The starting design was a 64-residue minibinder that lay with two helices against a SET domain-containing protein-lysine N-methyltransferase from Verrucomicrobiota. All structures and binding effects described here were computed, not measured.

Target sequence: MPQKNKKSPRRTATPAASRLKARKSGVHGKGVCATTSIRKGTRIIEYTGEHIPWKKAMDLPPHDPSDPYHTFYFSLDNGDVIDAGKGGNDSRWINHSCDPNCETSETDNRIFVYALRSIQPGEELFYDYKIVPAERRTNALEKQFACRCGSANCRGTMVEPK

Starting binder sequence: QRIERRVLVLTPHQLNVYILAAEAARRSKDPERMLREIREYLESASRRNAGSDAETVSIAFVFQ

This is the structural model for those sequences.
Amino acid sequence: MPQKNKKSPRRTATPAASRLKARKSGVHGKGVCATTSIRKGTRIIEYTGEHIPWKKAMDLPPHDPSDPYHTFYFSLDNGDVIDAGKGGNDSRWINHSCDPNCETSETDNRIFVYALRSIQPGEELFYDYKIVPAERRTNALEKQFACRCGSANCRGTMVEPK
Amino acid sequence: QRIERRVLVLTPHQLNVYILAAEAARRSKDPERMLREIREYLESASRRNAGSDAETVSIAFVFQ
């Protein structure tokens, strides 16, 4: 169903605007809260946005130049990302928790947020981002792989010398 | 396997996209090819950043 001015019965997984509210998080920055009760297993909202290859995302400017570590991307198994800066919804503000009340699932290259348990009005939504770093950072690598063997000929680090 | 150690100069944005792309690559049907493509792209991005005023971080990578 294309987006039109006419009221339509169904087009997206997004609930009526009154079901969720983006507001200041109790944990970090901005977040999303339920405005009504949500039953366990409910498909709450789709993480919407433009699907782009990761190479394109790499070359785009940050979504917020004043906070370049903050991104509105969700990775897909095919190597694309969903850019919620274009056509995204409030799901982009849902924060991480290691003990979440929501989970995400990829179906047909789309990401949906589901309730893991009953959610009460006023509760903030969280899902486990499940991000596993693939590489180590310079500062952490140099410090973690420092050699303190004490020998006179110790190189001092496993990281490439300056 | 050949092990290569490189220091790449990346913006925080590029680093974030790298993390997402590398995670997806590990779940893909050809992780080694995708990780190689990502490495090549990062090296190109690092070279471009070295000639600019963009705010960057230096990251040491261990490639295979």

Helix 1 supplied most of the interface. Its Val17, Leu20 and Ala21 covered a largely hydrophobic patch around target Trp54, Met58 and Tyr73, while its His13 and Asn16 hydrogen-bonded to the target backbone. Helix 2 also rested on target Trp54 and Met58, and binder Arg27 and Arg48 formed salt bridges with target Asp77 and Asp59, respectively. Each mutant was compared with its parent, the best design at that point.

The first substitution, I59V, shortened a strand 2 isoleucine that had no stable contact with the target. The mutant scored level with the parent and was not kept. Valine made no lasting contact either, so the missing methyl group probably mattered little.

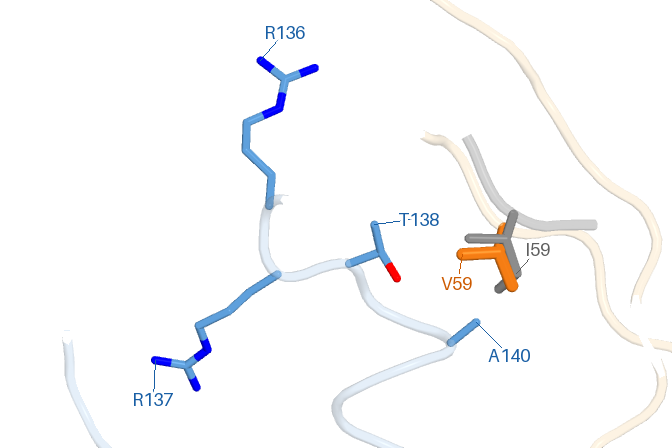
I59V is shown near target Arg136, Thr138 and Ala140, with the old side chain in gray, the new one in orange and target residues in blue. Only one of the repeated predictions is pictured each time, with dashes for its possible hydrogen bonds; the description keeps to bonds found in a majority of the models.

V17W enlarged the helix 1 valine seated against target Ala57, Met58 and Tyr73. It was expected to reduce affinity sharply. The mutant could not be placed reliably on the target, suggesting that the site had no room for an indole ring.

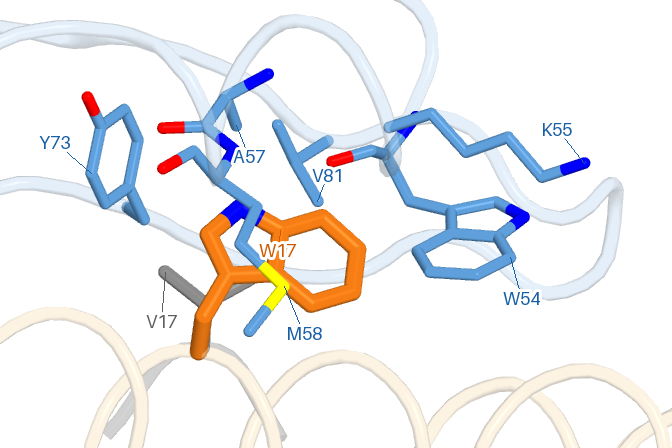
V17W is shown among target Trp54, Ala57, Met58 and Tyr73.

E23Q neutralized a helix 1 glutamate that only grazed target Lys130 and Val132. This mutant scored far above the parent and replaced it. Gln23 lay against target Val132 and hydrogen-bonded to its backbone, although binder Phe61 left target Glu135. Unlike a carboxylate, an amide can donate a hydrogen bond, which may explain the gain.

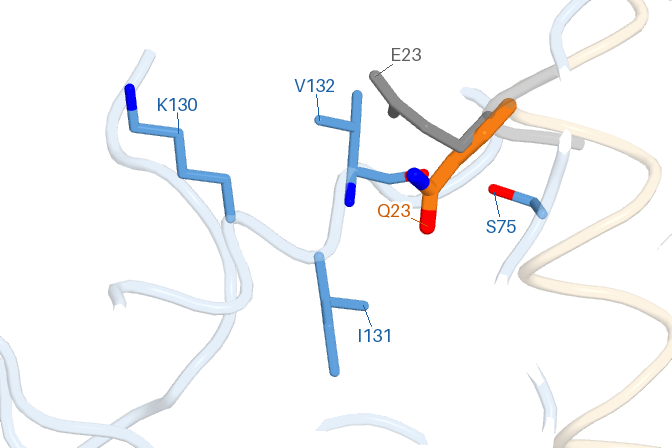
E23Q is shown beside target Lys130, Ile131 and Val132.

In helix 2, S44E replaced a serine that made no persistent target contact. The result was a score below the parent's. Glu44 did not engage the target either, but contacts shifted elsewhere, and binder Gln23 lost its packing against target Val132. Any effect was presumably indirect.

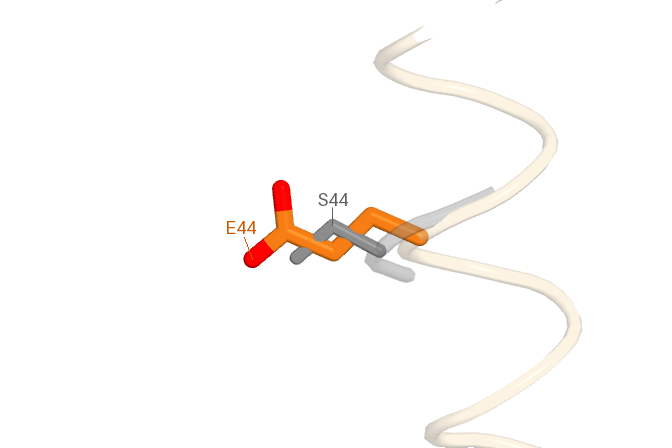
S44E is shown with no target residue close enough to draw.

H13L+Q23D altered two helix 1 residues. His13 had bonded to the backbone of target Ala57 and Leu60 and touched Pro62 and Tyr73, while Gln23 had bonded to target Val132. Together the substitutions were expected to reduce affinity. Leu13 retained only target Tyr73, and Asp23 merely brushed target Ser75. Neither new side chain normally donates hydrogen bonds, so either could have been responsible.

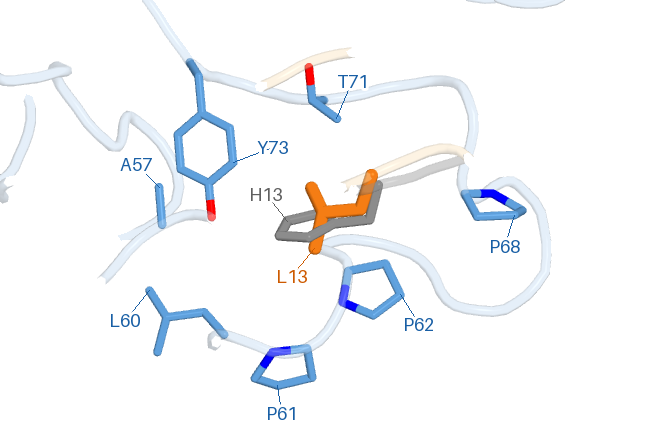
H13L is shown with target Ala57, Leu60, Pro62 and Tyr73.

L20M exchanged the helix 1 leucine nestled against target Tyr73, Ser75 and Val81. The mutant scored far below the parent. Methionine reached target Phe74 but gave up Val81, suggesting that the compact, branched leucine fitted better than a flexible chain of similar volume.

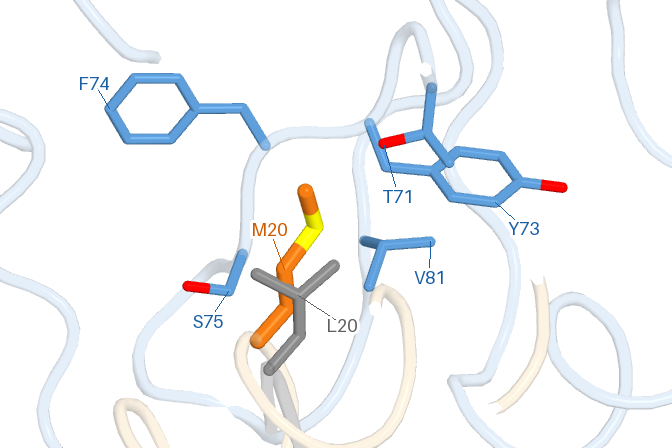
L20M is shown with target Tyr73, Phe74, Ser75 and Val81.

L20F+R26A+A60D changed the same leucine, a helix 1 arginine bonded to the backbone of target Val132 and Pro133, and a strand 2 alanine near target Ala134 and Arg136. The combination scored below the parent. Phe20 missed target Val81, Ala26 lost the arginine's contacts, and Asp60 only skimmed target Glu135 and Arg136. The helix 1 losses were plausible causes but could not be separated.

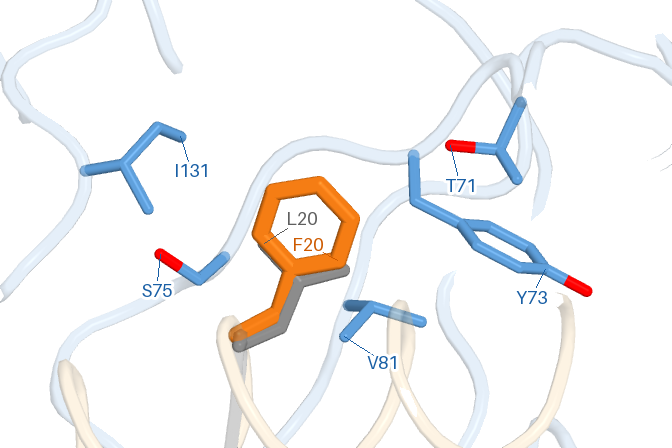
L20F is shown with target Tyr73, Ser75, Val81 and Ile131.

V7E+L42A+A60E replaced a strand 1 valine without steady contacts, a helix 2 leucine resting on target Met58, and the alanine near target Arg136. This set was expected to enhance affinity and was carried forward. Glu7 stayed free, Ala42 scarcely reached target Met58, and Glu60 grazed target Arg136 and Thr138. However, binder Ile59, Phe61 and Val62 gained packing against target Ala140, Glu135 and Arg136, respectively. Closer seating of strand 2 may have helped, though no single substitution could be credited.

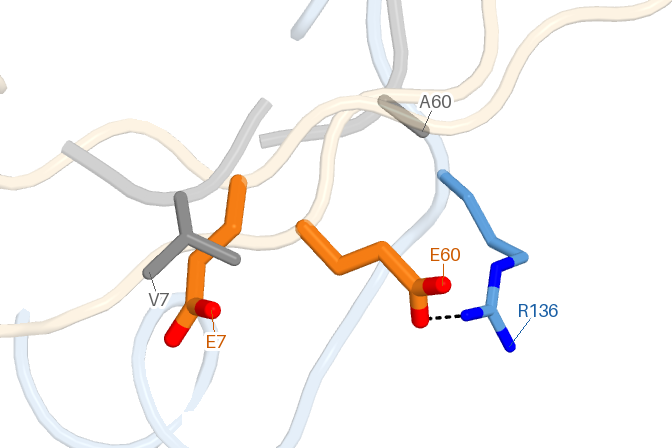
A60E and V7E are shown with target Arg136, with the old binder superimposed on the new pose.

H13N+Y18T changed the histidine bonded to target Ala57 and Leu60 and a helix 1 tyrosine lying against target Glu135. Scoring above the parent, this mutant took its place. Asn13 preserved the backbone bonds, and Thr18 lightly touched target Met58. Binder Asn16 gained a hydrogen bond to target Thr71, and binder Val17 reached target Trp54, while some contacts with target Gln144 and Phe145 disappeared. The smaller side chains may have let helix 1 settle more favorably.

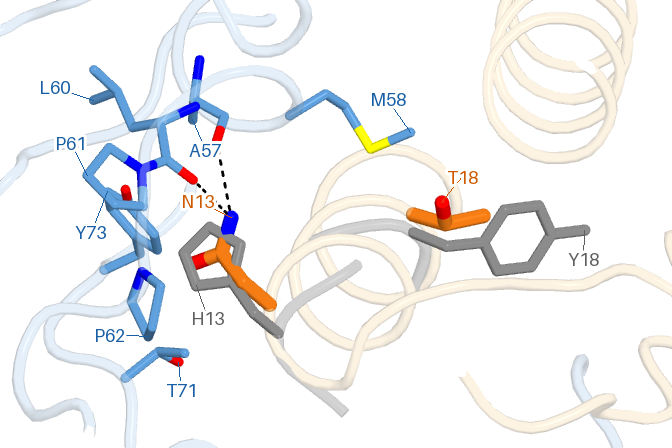
H13N and Y18T are shown with target Ala57, Met58, Leu60 and Thr71.

P12V+A21Y replaced a helix 1 proline set against target Pro68 and Tyr69 and an alanine facing target Trp54. The pair was expected to reduce affinity greatly. Val12 kept the proline's partners, and Tyr21 hydrogen-bonded to target Trp54 and reached Gly79, but binder Asn16 lost its bonds to target Tyr69 and Thr71. Either tyrosine's bulk or the removal of proline could have shifted the helix.

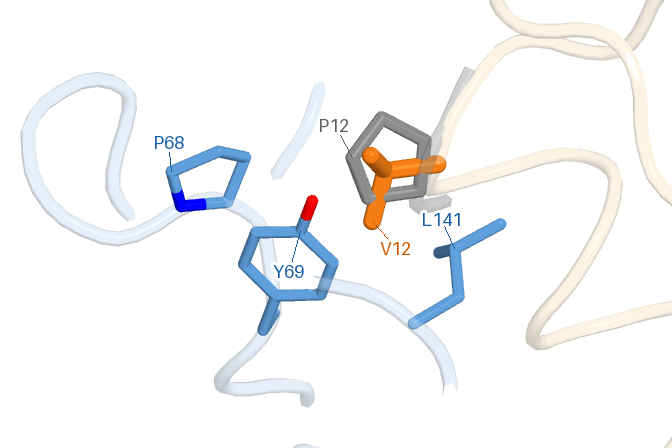
P12V is shown beside target Pro68, Tyr69 and Leu141.

N13H+A22M+E60A changed the asparagine bonded to target Ala57 and Leu60, along with helix 1 and strand 2 residues that grazed target Glu135. It scored below the parent. His13 kept the backbone bonds and added packing, Met22 met target Ala134, and Ala60 remained peripheral. Binder Asn16 again lost its bond to target Thr71, which may have helped to outweigh the new contacts.

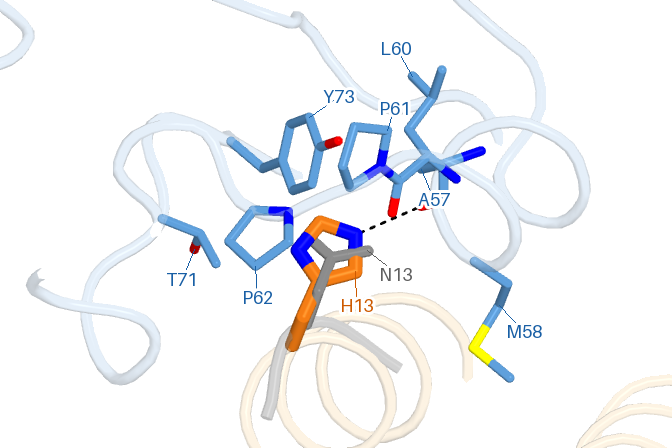
N13H is shown with target Ala57, Leu60, Pro62 and Tyr73.

N16R+L20H+E37F involved both helices. Asn16 had bonded to target Tyr69, Thr71 and Gln144, Leu20 had covered target Tyr73 and Ser75, and Glu37 had touched target Trp54 and paired with Lys55. The mutant scored far below the parent, and no dependable binding geometry emerged. Disturbing hydrogen bonds, hydrophobic packing and a salt bridge together was probably more than the interface could absorb.

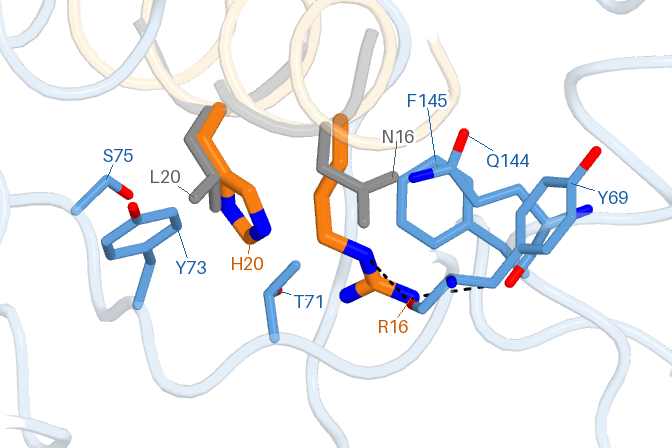
N16R and L20H are shown with target Tyr69, Thr71, Tyr73 and Ser75.

A45R lengthened a helix 2 alanine at the edge of target Met58. Predicted affinity was essentially unchanged, and the parent was retained. Arg45 formed a salt bridge with target Asp59 while binder Arg48 lost its own, apparently an even exchange.

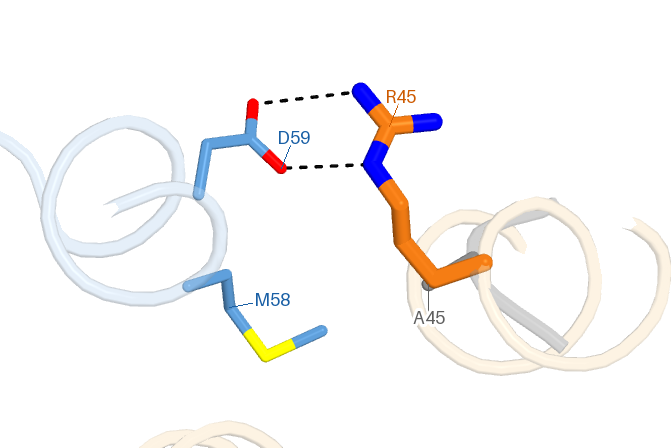
A45R is shown beside target Met58 and Asp59.

T18Y+L20I+E60A replaced the threonine near target Met58, the leucine on target Tyr73 and Ser75, and the glutamate skirting target Ala134 to Arg136. These substitutions were expected to reduce affinity. Yet Tyr18 hydrogen-bonded to target Glu135 and Ile20 added target Val81, while Ala60 stayed marginal. Binder Arg26 lost its packing against target Val132, but the contacts did not clearly explain the result.

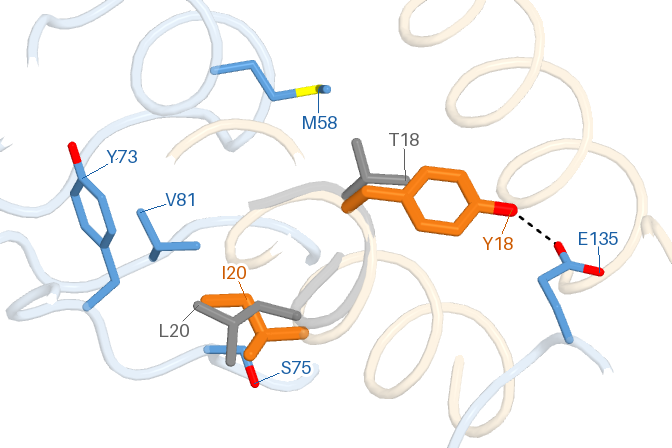
L20I and T18Y are shown with target Met58, Tyr73, Val81 and Glu135.

M34Y+Y41E+V57T changed a helix 2 tyrosine that lay across target Trp54, Lys55 and Met58 and bonded to Asp59. Met34 in that helix had only brushed target Gly79, as Val57 in strand 2 had target Thr138 and Leu141. The mutant scored below the parent. Glu41 lost target Met58 and Asp59, while the other new residues remained peripheral. Reduced packing and an acid near target Asp59 were likely, though not isolated, causes.

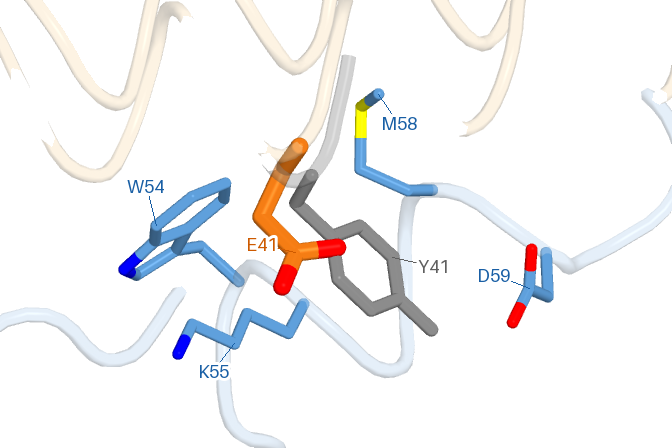
Y41E is shown with target Trp54, Lys55, Met58 and Asp59.

S58E replaced a strand 2 serine in glancing contact with target Arg136, Arg137 and Thr138. It scored about the same as the parent and was not adopted. Glu58 formed no salt bridge with those arginines, suggesting that a nearby opposite charge was not enough.

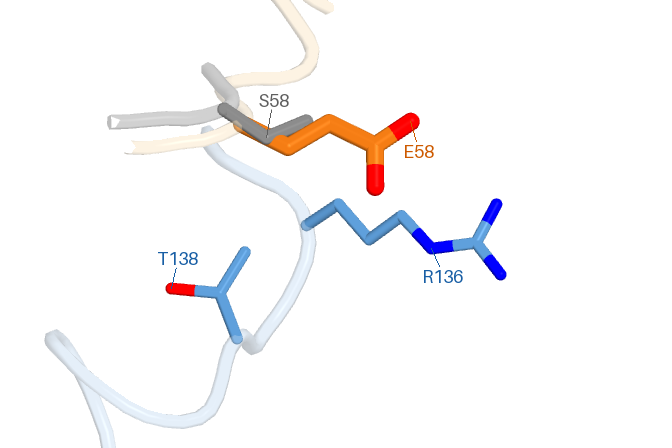
S58E is shown near target Arg136 and Thr138.

N13V+V17M+L20Y altered one face of helix 1, where Asn13 bonded to the target backbone and Val17 and Leu20 flanked target Tyr73. The combination was expected to reduce affinity severely. Val13 touched target Pro62 without the hydrogen bonds, Met17 added target Val81, and Tyr20 left target Tyr73 and Ser75 for Phe145. Lost polar anchoring and crowding may both have contributed.

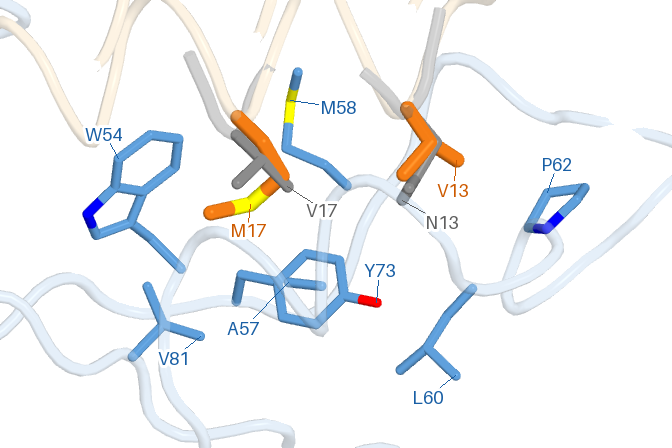
V17M and N13V are shown with target Trp54, Met58, Pro62 and Tyr73.

A45L+E60Y replaced the alanine bordering target Met58 and the glutamate beside target Ala134 to Arg136. This mutant scored below the parent. Leu45 and Tyr60 packed against target Met58 and Glu135, respectively, but binder Gln14 lost target Met58. That loss, or the removal of negative charge near target Arg136, may have outweighed the added packing.

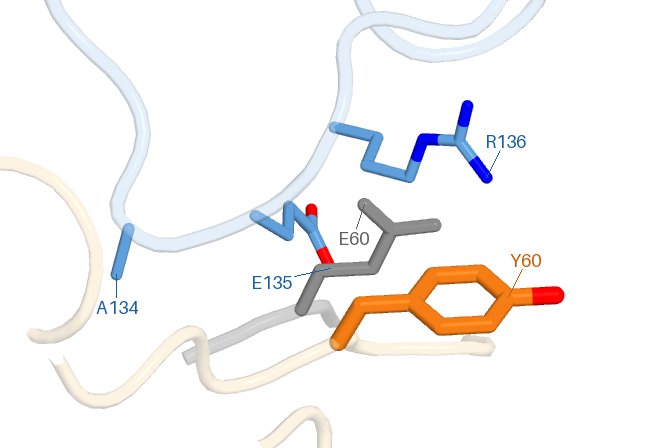
E60Y is shown with target Ala134, Glu135 and Arg136.

The best design overall carried V7E+H13N+Y18T+E23Q+L42A+A60E. It scored far above the starting design, and its interface was predicted with confidence.

Final binder sequence: QRIERRELVLTPNQLNVTILAAQAARRSKDPERMLREIREYAESASRRNAGSDAETVSIEFVFQ

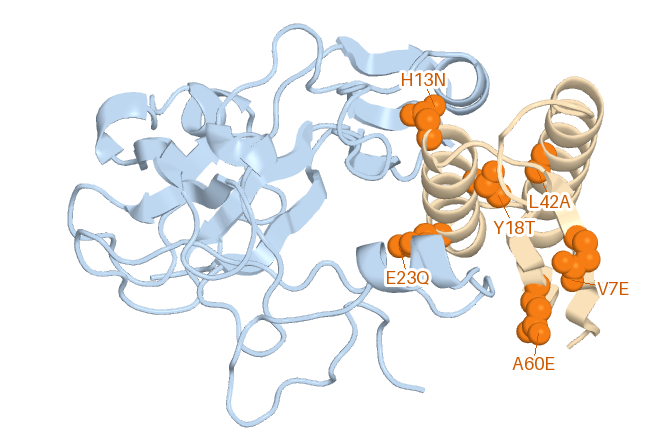
The final complex is shown with the target in pale blue, the binder in pale orange and side chains that differ from the start as orange spheres.

The predictions favored compact hydrophobic side chains, binder Val17, Leu20 and Ala21, over the target patch around Trp54, Met58 and Tyr73. Around them they favored neutral amides: binder Asn13 and Asn16 for hydrogen bonds to target backbone and side chains, and binder Gln23 beside target Val132. E23Q was the only gain isolated to one substitution, although its hydrogen bond was absent from the final model. Binder Tyr41 extended the packing, and binder Arg27, Glu37 and Arg48 paired with target Asp77, Lys55 and Asp59, respectively. Binder Glu60 was also favored, though only ever tested in combinations.

The predictions disfavored tryptophan at binder position 17, every mutant that replaced Leu20, and combinations that removed the hydrogen bonds of positions 13, 16 or 41. Extra peripheral contacts did not reliably improve predicted affinity, which appeared to depend more on the fit and polar anchoring of helix 1.